Binder design against a dCMP deaminase family protein

The site on this dCMP deaminase family protein from a Neisseriaceae bacterium poses a mixed chemical problem. An exposed strand edge offers backbone groups for hydrogen bonding, while the surface along it and the neighboring helix interleaves hydrophobic side chains with glutamates. A binder has to cover the nonpolar patches without burying charges that have no partner.

Target sequence: MEYQQKWDQRLLDMAQFVSGWSKDPSTQVGAVIVDEDNRIVSVGYNGFAKKVKDCKNRLNNRDIKYKMIVHGEINAILFANKSTKGCTLYTYPFMPCSNCAPIIINSGIKRVVSYLDNNPRWTESFKLSTEQFSEAEVELILVERKKS

Starting binder sequence: QMVITILPGSFNPSTLTPILRVRAPSGEILDAARRVIALAKRIGYDAEVIEYEPGDGDDDDDDIVFLRARRR

Computed backbone of the complex, before any changes:
């Protein structure tokens, strides 16, 4: 437990670092997938698909952006060059949304670690994600950020 | 630092009684449990404490509280 808790914090820090690569002007999401030995399998951040032009006109238009963006955790799964079965997924700044949860489940990820987020905008999505992870026997760990 | 674990396999829509494990420093565990009960209520669950495991007083002075959540 203590050994893995230290790794969970390191890998959340790494997910935060990866999120800084995102060009999204509002929400920058980073994801890291590791195997059972905490070896990195992949990273991902939210963005448009490979070779799709991510110009400011598209990124600053919310209607276009929401329809074209690929979520960071989905990119991490897609960029993995080995099976994600039994892996742990770290996401920053908050847990996966309800649309990503079934994809994460079907990828064989067994454990998801994220920061606790209380933003009421996402409450319903995070509720549905939590229910899906629990039913699918995916462990969900929510870490509170330090207050200072 | 508070850490919430939603235990795998504990949620069932027909039973609606997932178990939450809350870990926090022993000086903060009561407040942490209250905050988790409030969070659960916001998403439609009534949560109550079912077990308390005090820390052993070493350098990692964390306590654990288990909550049972029921859909309202």
């Amino acid at each position: 437990m203590e050994y893995q808790q230290k790794w969970d914090q390191r890998l959340l820090d790494m997910a935060q670092f990866v999120s800084g690569w995102s060009k999204d002007p509002s929400t920058q999401v980073g994801a890291v997938i590791v195997d059972e030995d905490n070896r990195i399998v992949s990273v991902g951040y939210n963005g448009f698909a490979k070779k799709v032009k991510d110009c400011k006109n598209r990124l600053n238009n919310r209607d276009i952006k929401y329809k074209m963006i690929v979520h960071g955790e989905i990119n991490a799964i897609l960029f993995a060059n080995k099976s994600t079965k039994g892996c742990t997924l770290y996401t920053y700044p908050f847990m996966p949304c309800s649309n990503c949860a079934p994809i994460i489940i079907n990828s064989g990820i067994k454990r998801v670690v994220s920061y606790l987020d209380n933003n009421p905008r996402w409450t319903e999505s995070f509720k549905l994600s939590t229910e899906q992870f629990s039913e699918a026997e995916v462990e969900l760990i929510l870490v509170e950020r330090k207050k200072s | 630092q508070m850490v919430i674990t939603i235990l795998p396999g504990s949620f069932n829509p027909s039973t609606l009684t997932p178990i939450l494990r809350v870990r926090a420093p022993s000086g903060e565990i009561l407040d942490a449990a209250r905050r988790v009960i409030a969070l659960a209520k916001r998403i439609g669950y009534d949560a109550e404490v079912i077990e308390y495991e005090p820390g052993d007083g070493d350098d990692d002075d964390d306590d654990i509280v288990f909550l049972r959540a029921r859909r309202r």

All structures and binding outcomes here are computed predictions, not experimental measurements.

The 72-residue minibinder lays its first strand along the target's edge, with binder Met2, Ile4 and Ile6 pairing through the backbone with target Glu144, Leu142 and Leu140. The following loop meets the target helix around Ser134, and the binder's own helix reaches target Leu116 and Lys127. Each round mutates the working design, meaning the best binder so far, and is judged against it.

Round 1. I6A with I43V is strongly disfavored by the calculation. Binder Ile6, on the first strand, rests against target Thr130 and Leu140, while Ile43, on the binder helix, lies against target Lys127. Both mutations trim hydrophobic side chains, but the variant has no reliable modelled placement, and their effects cannot be separated. The starting binder remains the working design.

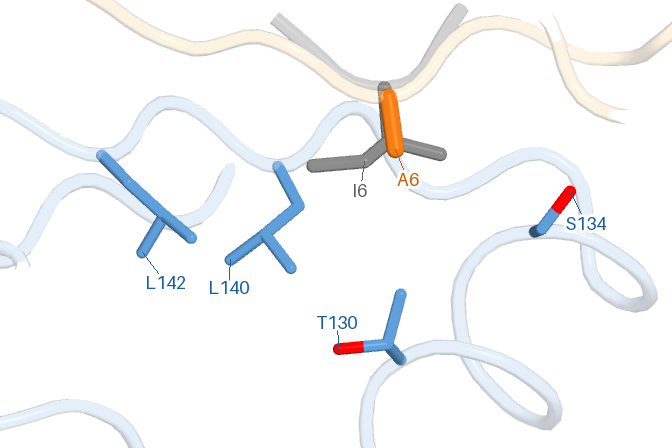
I6A is overlaid on the earlier design's pose near target Thr130, Ser134, Leu140 and Leu142, with the old side chain gray, the new one orange and target residues blue. In every panel, a dashed line is a polar contact in that particular model; the discussion ignores those that don't recur across predictions.

Round 2. L7M and R35H are predicted to diminish binding sharply. Leu7 in the binder loop only grazes target Ser134, whereas Arg35 on the binder helix forms a salt bridge with target Glu144. The variant cannot be placed with confidence. A shorter, mostly neutral histidine would plausibly lose that bridge, though the methionine may also contribute. Neither mutation is kept.

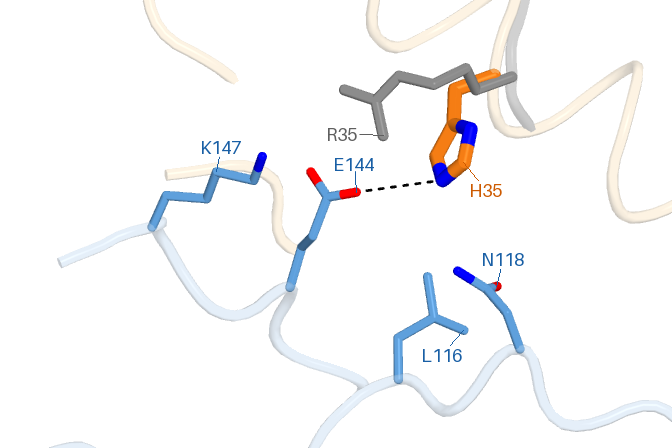
R35H is shown with target Leu116, Asn118, Glu144 and Lys147.

Round 3. The calculation disfavors M2L with G57D. Leucine keeps binder Met2's backbone pairing and side-chain contact with target Glu144, and binder loop position 57 makes no lasting contact in either form. Binder Val3, however, loses its contact with target Val143, suggesting a shift at the start of the strand. The working design stands.

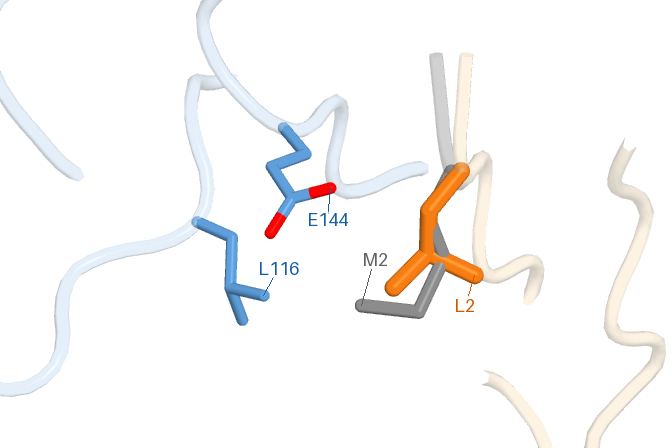
M2L appears beside target Leu116 and Glu144.

Round 4. I6A, K41A and I43V together are predicted to diminish binding greatly. This repeats round 1 while also removing a binder helix lysine that has no steady partner on the target. Again no dependable complex emerges, so K41A does not rescue the pair, and all three are dropped.

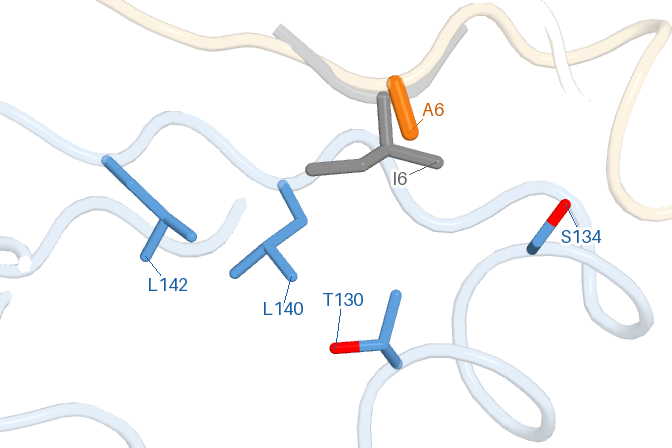
I6A is superimposed on the earlier pose among target Thr130, Ser134, Leu140 and Leu142.

Round 5. I6V, R23S and L39R are heavily disfavored by the calculation and are not kept. Besides shortening binder Ile6, they remove the second-strand arginine that hydrogen-bonds to target Gln5 and replace the helix leucine that covers target Leu116. The resulting placement is uncertain. Putting a charge against that nonpolar patch is one plausible cost.

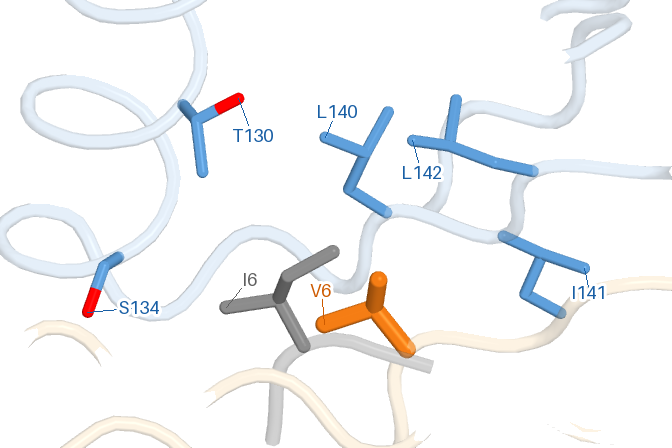
I6V is drawn with target Thr130, Ser134, Leu140, Ile141 and Leu142.

Round 6. Q1N plus R23Q is predicted to diminish binding. At the binder's N-terminus, asparagine keeps the hydrogen bond to the backbone of target Glu144 but lies against target Lys146 instead of Val143. Binder Gln23 still hydrogen-bonds to target Gln5 without nestling against it. Both shorter side chains seem to give up useful packing, and neither is retained.

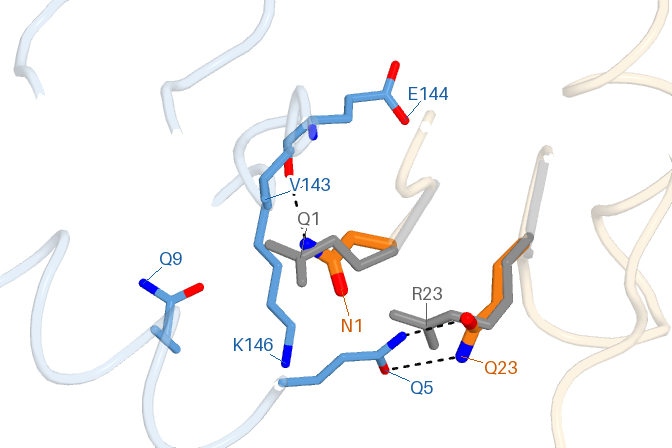
Q1N and R23Q are shown with target Gln5, Gln9, Val143, Glu144 and Lys146.

Round 7. L39I with Y45K is disfavored by the calculation. Binder Ile39 only brushes target Leu116, where leucine sits snugly, and lysine at binder loop position 45 loses tyrosine's hydrogen bond to target Glu131 without forming a steady salt bridge. Binder Arg23 also stops packing against target Gln5. Any of these losses could matter, and the pair is set aside.

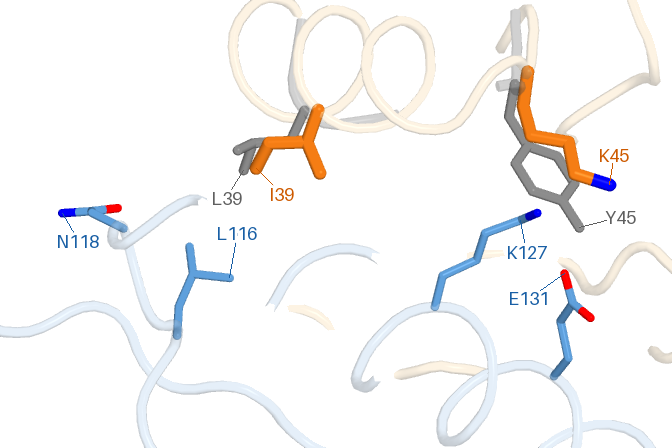
L39I and Y45K appear with target Leu116, Asn118, Lys127 and Glu131.

Round 8. L7F and S10T are predicted to diminish binding. Both original binder loop residues lightly touch target Ser134. Afterward, binder Phe7 skims target Glu139 instead, and binder Thr10 has no consistent contact. The added bulk may unsettle the loop, though such faint contacts explain little. The working design is unchanged.

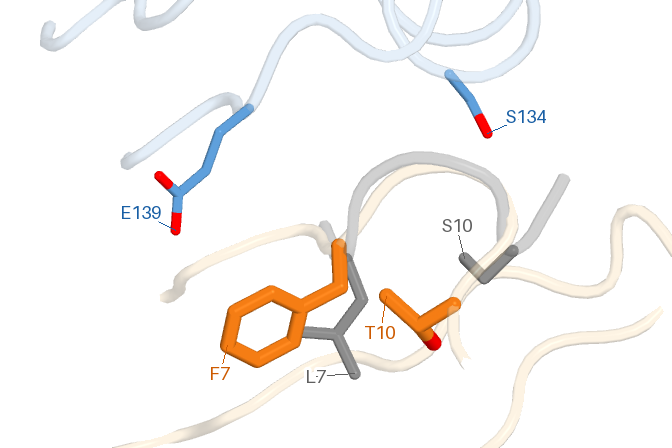
L7F and S10T are drawn near target Ser134 and Glu139.

Round 9. I6A and P18L are predicted to boost binding greatly. Binder Ala6 keeps its backbone pairing and packing with target Leu140 but gives up target Thr130. On the binder's second strand, Leu18 lightly reaches target Thr130 and Ser134, where proline makes no steady contact. Binder Ser10 gains hydrogen bonds to target Ser134, and binder Tyr45 settles against target Glu131. Since I6A fares badly alongside I43V, its effect may depend on its neighbors: leucine could fill space that alanine vacates, or removing proline could steady the sheet. Neither mutation is tested alone, and both enter the working design.

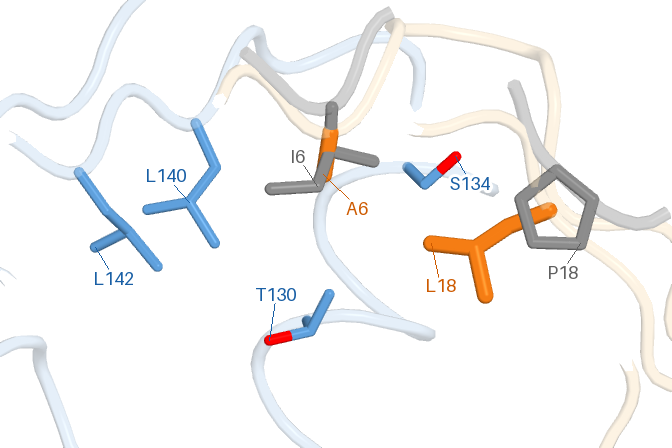
I6A and P18L are shown with target Thr130, Ser134, Leu140 and Leu142.

Round 10. The calculation favors L30A, I37R and R72Q. The first two lie in the binder helix and the third at its chain's end, and none contacts the target steadily before or after. Binder Ile43 gains packing against target Lys127, while binder Arg71 loses its packing there and binder Tyr45 loses its packing against target Glu131. These shifts do not clearly explain the gain, which may be indirect. All three mutations are carried forward.

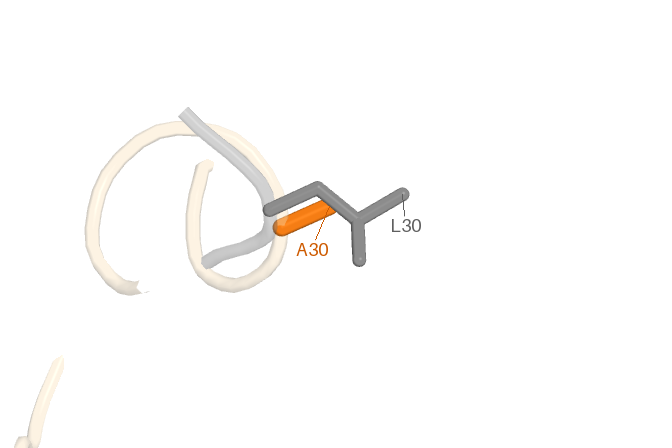
L30A is shown with no target residue close enough to draw.

Round 11. Q1L with A6Y is predicted to diminish binding. Binder Leu1 trades target Val143 for Lys146 and loses the hydrogen bond to target Glu144, although binder Met2 gains one there. Binder Tyr6 keeps the strand pairing and spreads across target Thr130, Leu140 and Leu142. That broader contact may crowd binder Leu18 or simply fail to offset the terminal change. Both mutations are discarded.

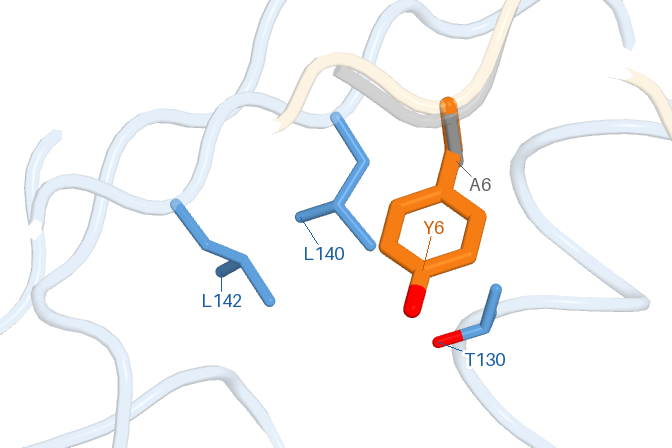
A6Y appears with target Thr130, Leu140 and Leu142.

Round 12. G9I and S10Q are strongly disfavored by the calculation and are dropped. Binder Gly9 and Ser10 both hydrogen-bond to target Ser134, and the variant finds no convincing arrangement on the target. Glycine permits turns that isoleucine resists, and glutamine holds its polar group farther out than serine, so the loop probably loses its fit.

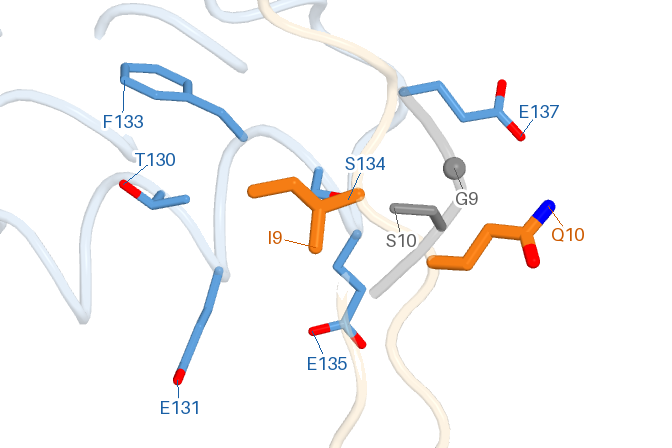
G9I and S10Q are overlaid on the earlier pose near target Thr130, Glu131, Phe133, Ser134, Glu135 and Glu137.

Round 13. M2K, F11L and Y45F are predicted to diminish binding substantially. In the working design, which stays, binder Met2 lies along target Glu144, Phe11 in the binder loop covers target Glu131, Ser134 and Glu135, and binder Tyr45 hydrogen-bonds to target Glu131. The variant's position is unresolved, so losing the Phe11 ring or the Tyr45 hydroxyl is only a possible cause.

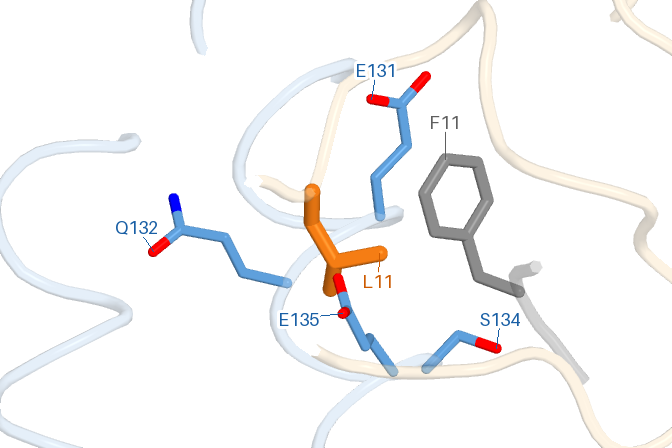
F11L is laid onto the earlier pose beside target Glu131, Gln132, Ser134 and Glu135.

Round 14. A6T, S14E and I43N are strongly disfavored by the calculation. Binder Thr6 keeps the backbone pairing but shifts its packing from target Leu140 to Thr130. Binder Asn43 exchanges packing against target Thr123 and Lys127 for contact with target Trp122 and hydrogen bonds to Trp122 and Lys127. Glu14 in the binder loop has no steady partner but adds negative charge to a binder facing an acidic site. The new polar contacts appear not to repay these changes, and none is kept.

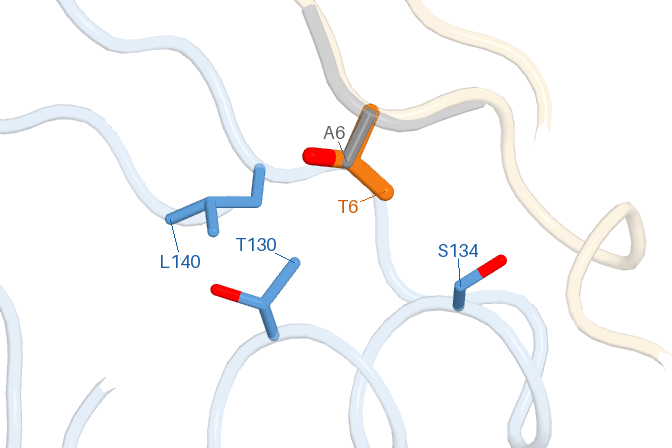
A6T is drawn with target Thr130, Ser134 and Leu140.

Round 15. T5F, R21L and Y45Q are predicted to diminish binding severely. Binder Thr5 sits against target Glu139 and Ile141, and Arg21 on the binder's second strand forms a salt bridge with that glutamate. Leucine cannot supply the charge, and glutamine may not reproduce tyrosine's contacts with target Lys127 and Glu131. No trustworthy complex is available to check this, and the working design holds.

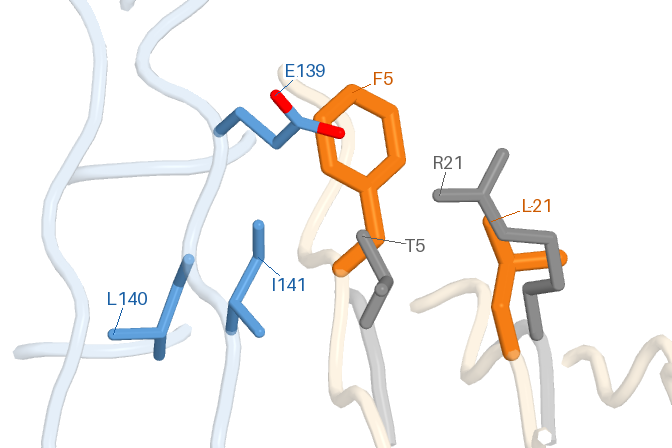
T5F and R21L are superimposed on the earlier pose with target Glu139, Leu140 and Ile141.

Round 16. I4W, F11H and L39F are disfavored by a wide margin in the calculation. Binder Ile4 and Leu39 converge on target Leu116 from strand and helix, so two aromatic replacements may overfill that space. Histidine also makes the ring facing the target helix smaller and more polar. The variant has no well-defined placement and is set aside.

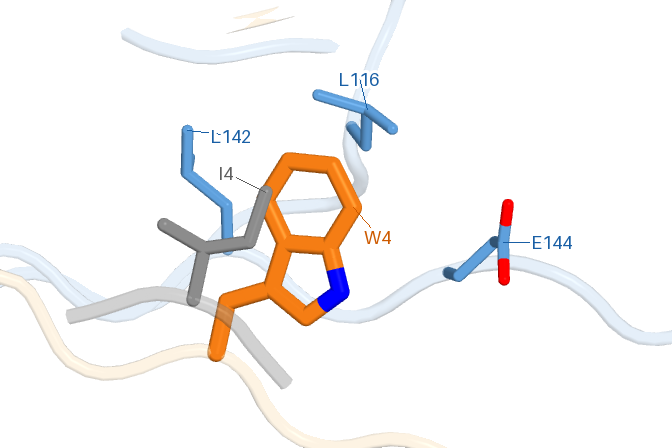
I4W is shown near target Leu116, Leu142 and Glu144.

Round 17. Combining V3Q, P8K and Y45F is predicted to diminish binding steeply. Binder Val3 contacts target Val143, and binder Pro8, just past the strand, fits against target Glu137, Val138 and Glu139. The variant's contacts cannot be read reliably. Lysine may loosen the turn, and the hydroxyl facing target Glu131 is missing, as in round 13. Nothing carries forward.

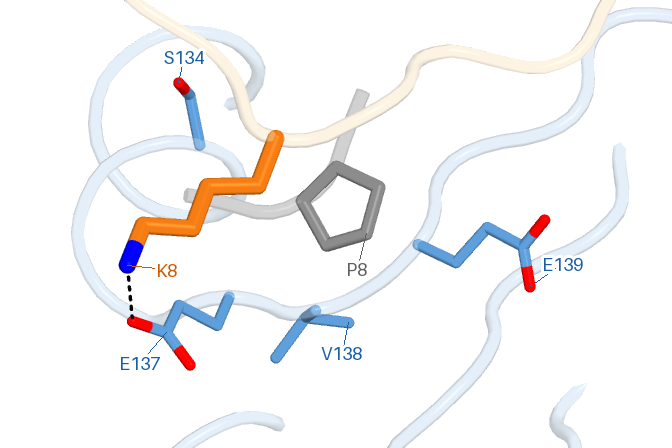
P8K appears with target Ser134, Glu137, Val138 and Glu139.

Round 18. M2R, T5L and P13N are heavily disfavored by the calculation. The original binder residues lie against target Glu144, the Glu139 and Ile141 pair, and Glu135, respectively. Despite offering arginine near a glutamate, the variant yields no credible complex and is dropped. Losing proline may relax the binder loop, but no single cause stands out.

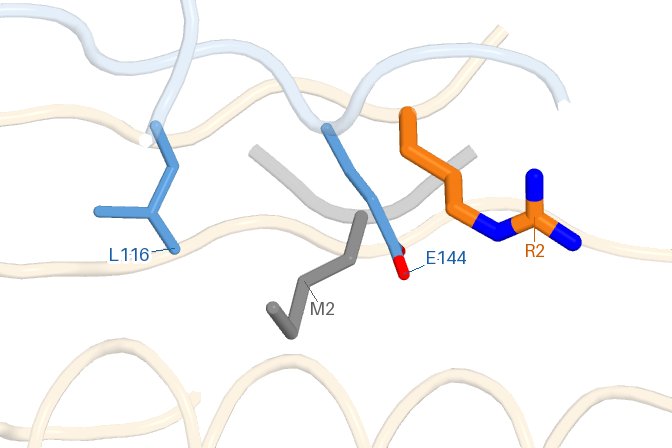
M2R is drawn beside target Leu116 and Glu144.

Round 19. M2Y, T5V and G9S are predicted to diminish binding greatly. Tyrosine adds bulk beside target Glu144, valine removes a hydroxyl beside target Glu139, and serine replaces the glycine whose backbone bonds to target Ser134. The modelled placement is unreliable. A need for glycine in this turn would also fit round 12, though neither round isolates it. The working design stays.

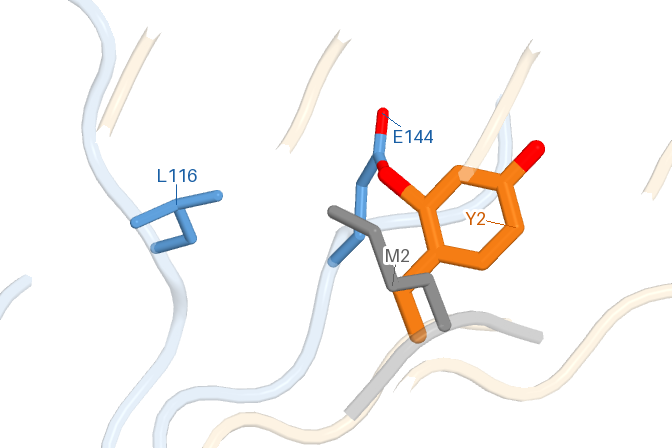
M2Y is shown with target Leu116 and Glu144.

The best design overall comes from round 10 and carries I6A, P18L, L30A, I37R and R72Q. The calculation strongly favors it over the start and models its interface with confidence.

Final binder sequence: QMVITALPGSFNPSTLTLILRVRAPSGEIADAARRVRALAKRIGYDAEVIEYEPGDGDDDDDDIVFLRARRQ

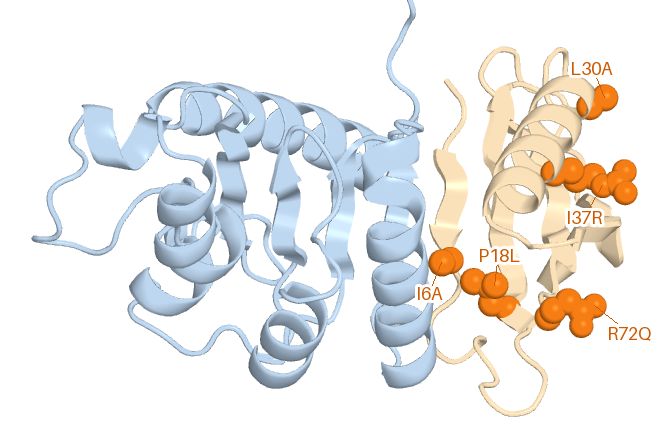
The whole final complex is shown with the target pale blue, the binder pale orange and the side chains that differ from the start as orange spheres.

The predictions favor a binder that pairs its backbone with target Leu140, Leu142 and Glu144, then turns closely around target Ser134. Because every round combines mutations, preferences at single positions remain inferences. Along the paired segment, they point to binder Gln1 and Met2 at target Glu144, binder Val3 at target Val143, and binder Thr5 at target Glu139 and Ile141. A small alanine at binder position 6 is favored in company with Leu18. In the binder loop, the favored set is rigid Pro8, flexible Gly9, a small hydroxyl at Ser10 and an aromatic Phe11 over the target helix.

Around this core, the predictions favor aliphatic side chains on nonpolar surfaces, with binder Ile4 and Leu39 on target Leu116 and binder Ile43 on target Thr123 and Lys127. They also favor partners for the acids: binder Arg21, Arg35 and Tyr45 meet target Glu139, Glu144 and Glu131, respectively. The combinations to avoid, by these calculations, are those that enlarge the turn residues, bring charge or aromatic bulk to target Leu116, make binder position 43 smaller or polar, or strip the target's glutamates of their partners.